# Mutating a minibinder against a DUF86 domain-containing protein

Target, a DUF86 domain-containing protein from Microbacteriaceae: MRRTDRECLQDALDHLTVLQAHLAESDRDDQMVMDAAALRLSAAIDSVALVSEETRKGAIDGSSWRLIKSMRNRIVHAYGFMDPAVLRATFDDDIGGFERDVRRLLETLRIG

Starting binder: SDEELEKYLKILERFIDDMEKKIEKGKLKNPKGVKGFVERRIEILKEMLKDASEEDKEAIEEVIEALKELKKAIEKYMQ

Modelled complex:
């Protein structure tokens, strides 16, 4: 059975919650923590990517989505060459907004 | 939906248990960061209460109370 848009968004939210917990409790200099966080971020983005484009556009604007997908592609394809400072900035500056957008979208689907 | 809520709450319960154990052992490395995470999760769960069923409200409120207690323990740990 295919996962629904709602289930995909909840999966993304779960990944983001675990990611943020790891970052909150841990030393950002710990490479294992940063690797685990990057993996969770890519999984969260992949879960949102399974959501229909029409649904996703309800709360995530196209420019924000392109930036987030660009980060996922770098993690999946070029992680070993990635500047750690770029990844840390993503975690510090962007993840909160992404989670908020995912949650807002999920709430919209609960009503519909 | 109830299954998805239960999964989410279990993630938070595991986190709470882990942090309480670290506080007991004196090994909580980033108490300020954990406090911020806890505060944000309380805020999110309170929003979820607005539309929750009676059964779900009880489960959500239990986790909110556990997060509030963890927040107090973190604040004491930071002193």
């Amino acid at each position: 059975m295919r996962r629904t848009d709602r289930e995909c968004l909840q999966d993304a939210l779960d990944h983001l919650t675990v990611l943020q917990a790891h970052l909150a409790e841990s030393d950002r200099d710990d490479q294992m923590v940063m690797d685990a966080a990057a993996l969770r971020l890519s999984a969260a983005i992949d879960s949102v990517a399974l959501v229909s484009e029409e649904t996703r556009k309800g709360a995530i604007d196209g420019s924000s989505w392109r930036l987030i997908k660009s980060m996922r592609n770098r993690i999946v394809h070029a992680y070993g060459f990635m500047d750690p400072a770029v990844l840390r900035a993503t975690f510090d500056d962007d993840i909160g907004g992404f989670e908020r957008d995912v949650r807002r979208l999920l709430e919209t689907l609960r009503i519909g | 939906s109830d299954e998805e809520l239960e999964k989410y709450l279990k993630i938070l319960e595991r986190f709470i248990d882990d942090m309480e154990k670290k506080i007991e052992k004196g090994k909580l490395k980033n108490p300020k960061g954990v406090k911020g995470f806890v505060e944000r999760r309380i805020e999110i769960l309170k929003e979820m209460l607005k539309d929750a069923s009676e059964e779900d409200k009880e489960a959500i409120e239990e986790v909110i109370e556990a997060l509030k207690e963890l927040k107090k323990a973190i604040e004491k740990y930071m002193q």

All structures and binding changes here are computational predictions, not experimental observations.

## Trial 1: E4Y+I11F+R40Y

When it comes to E4Y+I11F+R40Y, predicted binding gets better than in the starting design, our first reference. On the binder's first helix, Y4 keeps the packing on target Q10, adds L13 and removes a negative charge near E7. F11 trades isoleucine's contact with target D14 for T17, V18 and A21, small uncharged residues that suit a flat ring.

On the second helix, Y40 gives up a salt bridge to target E99 and only grazes the surface. Binder R41 gains a hydrogen bond to target Q20, while binder K7 loses its bridge to target D11. The extra packing probably outweighs the losses, and all three mutations carry forward.

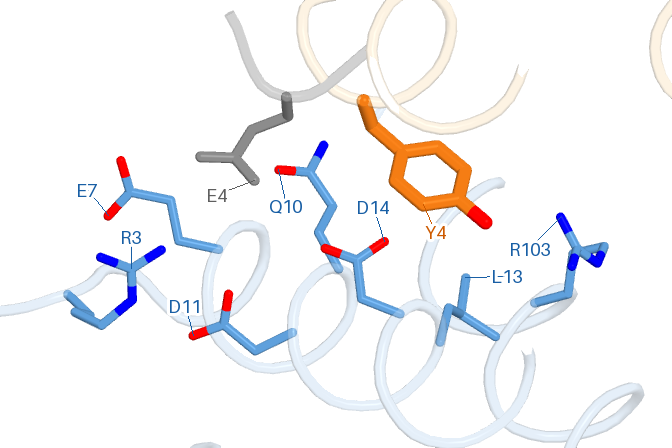
E4Y near target E7, Q10 and L13, with the old side chain gray, the new one orange and target residues blue. Only one of the repeated predictions is pictured each time, with dashes for its possible hydrogen bonds; the description keeps to bonds found in a majority of the models.

## Trial 2: K25E

With K25E, the modelled complex seems much more loosely bound, and no reliable pose emerges. Binder K25, on the first helix, has no persistent target contact, so the contacts don't explain this. The reference stays.

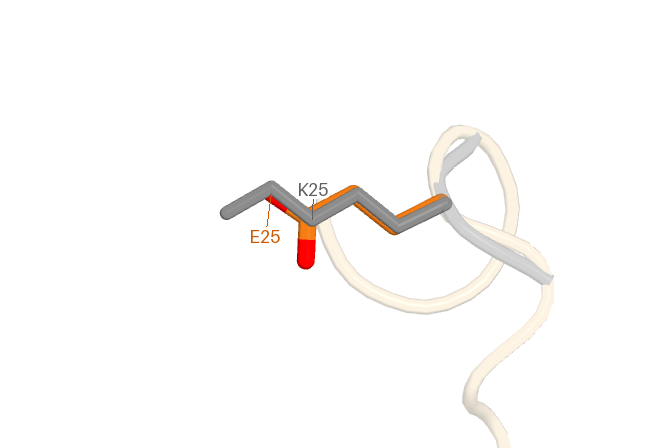
K25E overlaid on the reference pose, with no target residue close enough to draw.

## Trial 3: F11K+Y40E+R41Q

Against the target, F11K+Y40E+R41Q makes for a far worse predicted binder, with no trustworthy placement. Lysine puts a charge where the ring covers target T17, V18 and A21, and glutamine cannot reproduce R41's salt bridge to target E99. Glutamate at 40 would also sit near that acid. Any of these could contribute.

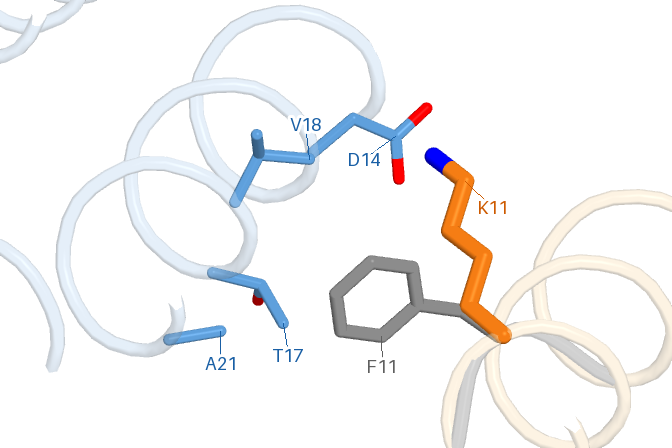
F11K overlaid on the reference pose, beside target T17, V18 and A21.

## Trial 4: F15M+K29H+V34L

Our model suggests that F15M+K29H+V34L severely hinders recognition of the target, leaving the pose uncertain. In the reference, binder F15 rests on target A21, while V34 packs on target E25 and the loop residue K29 just brushes it. Methionine and leucine are still hydrophobic, so shape may matter here, though the three effects can't be separated.

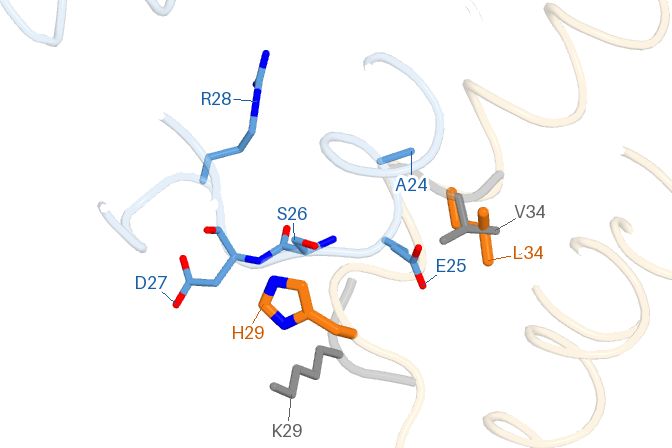
V34L and K29H overlaid on the reference pose, near target A24, E25 and S26.

## Trial 5: Y4D+L9E+Y40E

Y4D+L9E+Y40E in the binder is expected to lower affinity sharply. D4 forms a salt bridge with target R6 and still touches Q10, but loses L13. Binder position 9 makes no steady contact before or after. E40 lands next to target E99, and binder R41 loses its hydrogen bond to Q20. Repulsion and lost packing plausibly cost more than the new bridge returns.

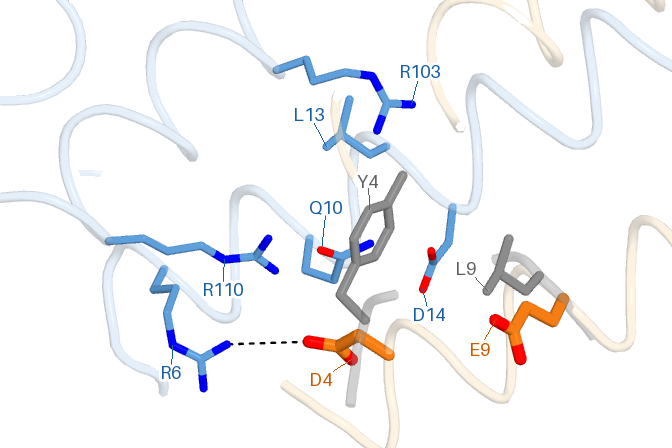
Y4D and L9E, with target R6, Q10 and L13.

## Trial 6: K7R+F11L+K22E

Now, with K7R+F11L+K22E, predicted binding gets much worse, and the binder finds no dependable pose. Arginine could in principle keep K7's salt bridge to target D14. Leucine, however, offers less surface than F11, and K22E turns the partner of target E25 into a like charge. Those two are the likelier culprits.

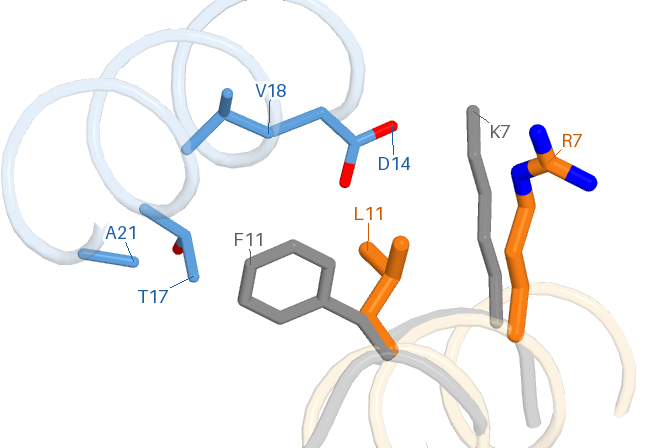
F11L and K7R overlaid on the reference pose, beside target D14, T17, V18 and A21.

## Trial 7: Y4E+Y40R+R41Q

With Y4E+Y40R+R41Q, the complex seems far more tightly bound in the prediction. E4 loses target L13 but keeps Q10 and pairs with R6. The restored R40 bridges to target E99 and packs on R100, despite the positive charges of R100 and R103. Q41 gives up arginine's links to target Q20 and E99, escapes its closeness to R103 and only skims T17.

One reading is that this mostly basic patch prefers a single arginine serving E99, placed at 40. This becomes the reference, differing from the start by I11F+R41Q.

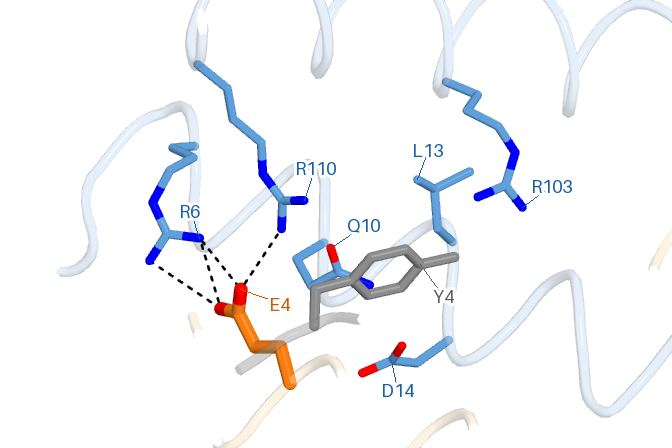
Y4E among target R6, Q10 and L13.

## Trial 8: Y8L+F11R+M19V

Y8L+F11R+M19V makes for a much poorer predicted binder, without a credible pose. All three sit on the first helix: Y8 packs on target T17, F11 on T17, V18 and A21, and M19 on E25. Shrinking two side chains and charging the third probably undermines that whole strip.

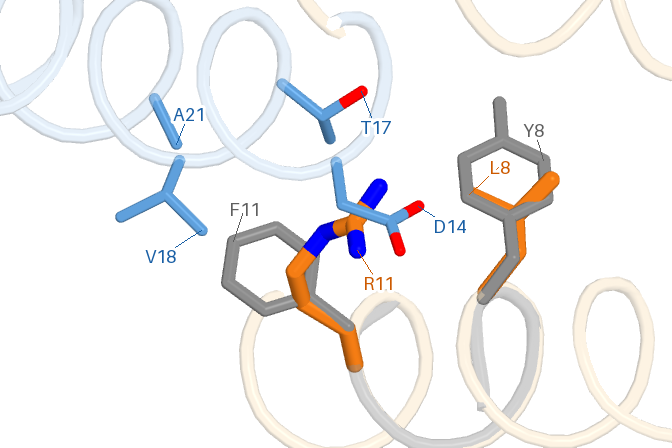
F11R and Y8L overlaid on the reference pose, near target T17, V18 and A21.

## Trial 9: R40D

The model suggests that R40D badly hinders recognition, and it cannot place the binder with confidence. Aspartate might look attractive beside target R100 and R103, but it is short and cannot replace the salt bridge to E99. This single mutation suggests that E99 is the charge to complement.

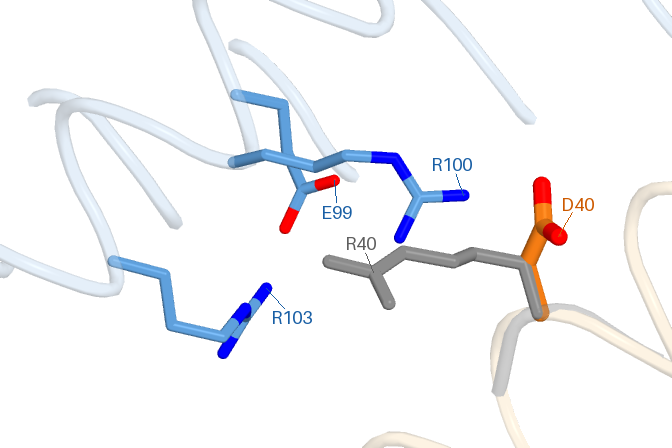
R40D overlaid on the reference pose, with target E99, R100 and R103.

## Trial 10: G33F

G33F is expected to lower affinity greatly, and no clear pose remains. Binder G33, on the second helix, lies just within reach of target A24. Having no side chain probably lets the helices approach closely, leaving no room for a ring.

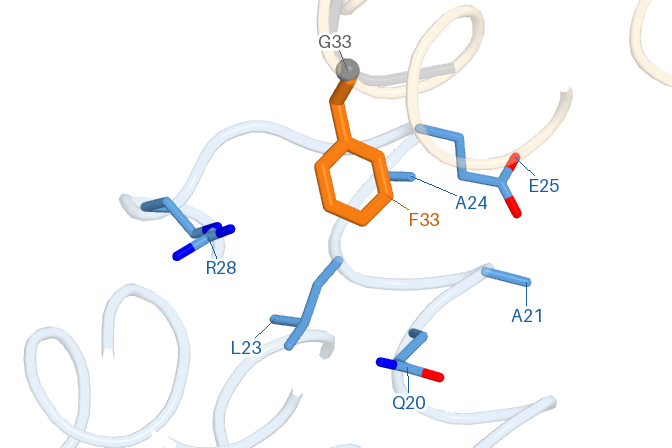
G33F overlaid on the reference pose, near target Q20, L23 and A24.

## Trial 11: F11H+M19F+R40F

As for F11H+M19F+R40F, computed binding gets far worse, with the docking unresolved. Histidine keeps a ring for target T17, V18 and A21, but a smaller, more polar one. F19 is stiffer than the methionine lying against target E25, and F40 cannot pair with target E99. No single cause can be picked out.

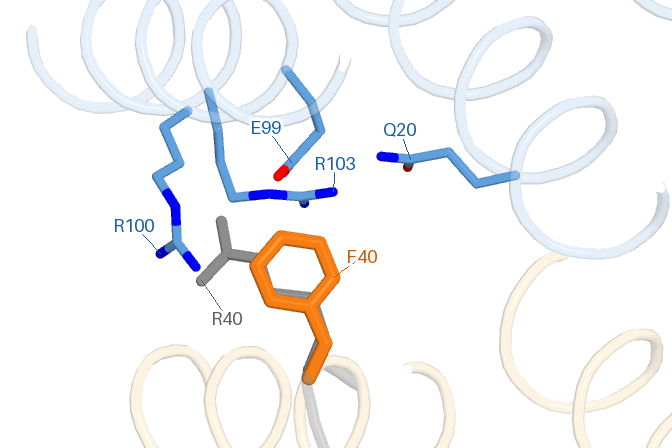
R40F overlaid on the reference pose, beside target E99, R100 and R103.

## Trial 12: E4Y

With E4Y alone, the modelled complex seems more tightly bound. The salt bridge to target R6 goes, but tyrosine packs on L13 and D14 as well as Q10, and binder K7 now packs on D14 too. Covering surface appears to be worth more here than an exposed ion pair. It also suggests that the gain in trial 7 came from positions 40 and 41. Y4 joins the reference.

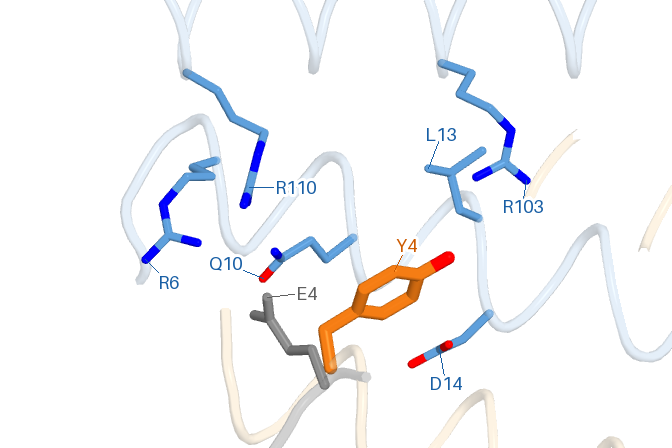
E4Y with target R6, Q10, L13 and D14.

## Trial 13: V34Y

Against the target, V34Y gives a far weaker predicted binder with no settled pose. Valine fits against target E25 from the start of the second helix, and tyrosine is probably too bulky there. That would also fit trial 4, which included the larger leucine.

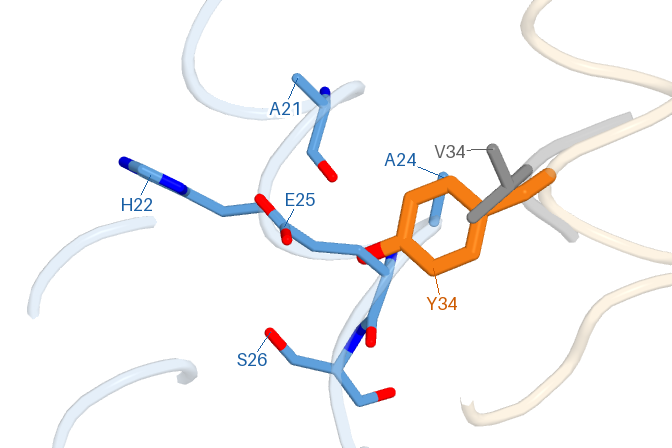
V34Y overlaid on the reference pose, near target A21, A24 and E25.

## Trial 14: D51Y

Our model suggests that D51Y leaves recognition about unchanged. It removes a negative charge near target E107, but the tyrosine finds no lasting contact. This end of the second helix seems peripheral, and the reference keeps D51.

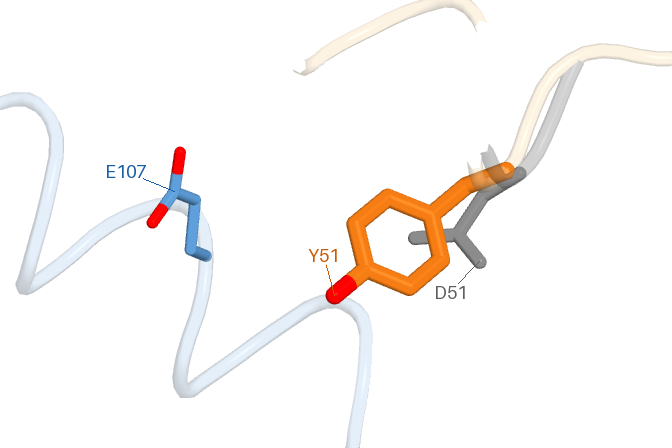
D51Y and target E107.

## Trial 15: R40K

R40K is expected to lower affinity for the target. Lysine keeps the salt bridge to target E99, adds a hydrogen bond to Q20 and avoids the nearby positive charges, yet loses the packing on R100. Charge alone seems insufficient, perhaps because arginine's flat guanidinium group also supplies contact surface. R40 stays.

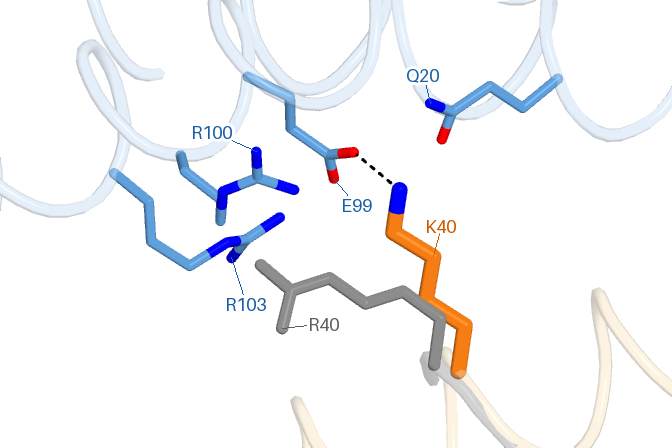
R40K with target Q20, E99, R100 and R103.

## Trial 16: M19K+F37G+I44W

When it comes to M19K+F37G+I44W, predicted binding gets much worse, and the pose is unreliable. Lysine might pair with target E25, where M19 packs. But glycine removes the ring spanning target Q20, A21 and A24 and tends to weaken helices, while tryptophan may crowd target R103, where I44 sits. F37G is a likely suspect, though untested alone.

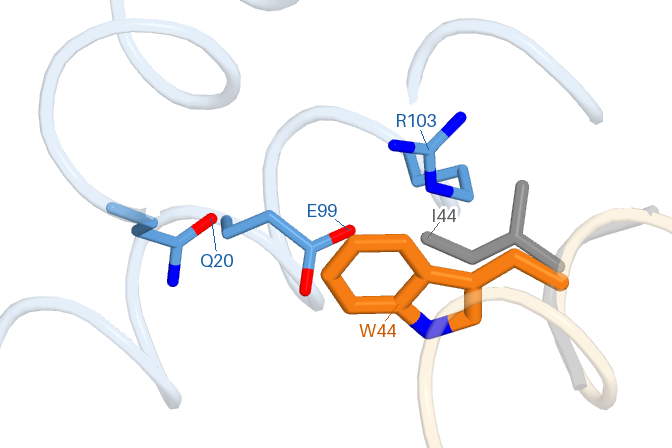
I44W overlaid on the reference pose, near target Q20, E99 and R103.

## Trial 17: Y4L+Y8N+F11L

With Y4L+Y8N+F11L, the computed complex seems far looser, with no convincing arrangement. These three binder rings line one helix face and cover the target from Q10 to A21. Two leucines and a small polar asparagine probably cannot fill the same space.

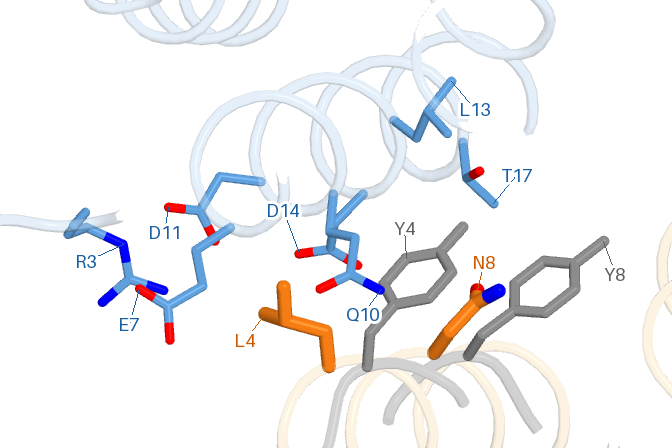
Y4L and Y8N, with target Q10, L13, D14 and T17.

## Trial 18: Y8L+M19A+I44T

Y8L+M19A+I44T makes for a far worse binder in the prediction, again without a firm pose. Each mutation shrinks a side chain that packs on the target, at T17, E25 and R103 respectively. F11 and R40 are still present, so they apparently cannot hold the interface without this support.

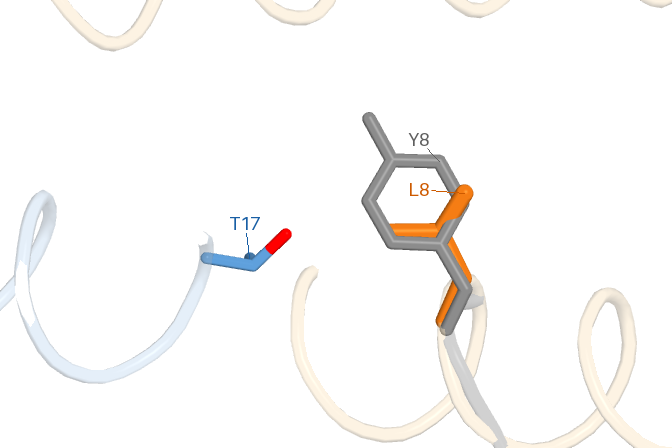
Y8L overlaid on the reference pose, beside target T17.

## The resulting design

The best design is the one from trial 12, E4Y+I11F+R41Q relative to the start. It is predicted to bind far better than the starting binder, and its modelled interface is confident.

Final binder: SDEYLEKYLKFLERFIDDMEKKIEKGKLKNPKGVKGFVERQIEILKEMLKDASEEDKEAIEEVIEALKELKKAIEKYMQ

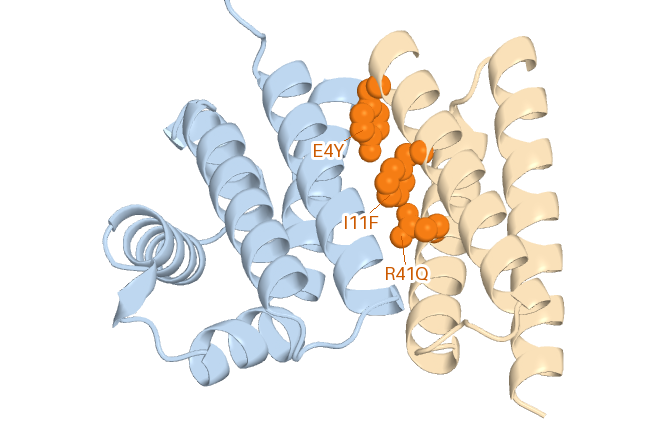
The whole final complex, with the target pale blue, the binder pale orange and side chains that differ from the start as orange spheres.

## What this target wants

The predictions favor an aromatic stripe of binder Y4, Y8, F11 and F15 along the target helix from Q10 to A21, with binder F37 covering Q20, A21 and A24. Of these, only Y4 is tested alone, although every variant that replaces F11 fares far worse.

Around the rings, the favored design has lysines at 7 and 22 for target D14 and E25, M19 and V34 against E25, N30 hydrogen-bonded to the backbone of A24, and I44 against R103. Position 40 does best with arginine, which reaches both target E99 and R100, and the best design pairs it with a neutral glutamine at 41.

The predictions argue against acids at binder position 40, bulky rings at 33 or 34, and shrinking several packing residues together. They also disfavor K25E, for reasons the contacts don't reveal.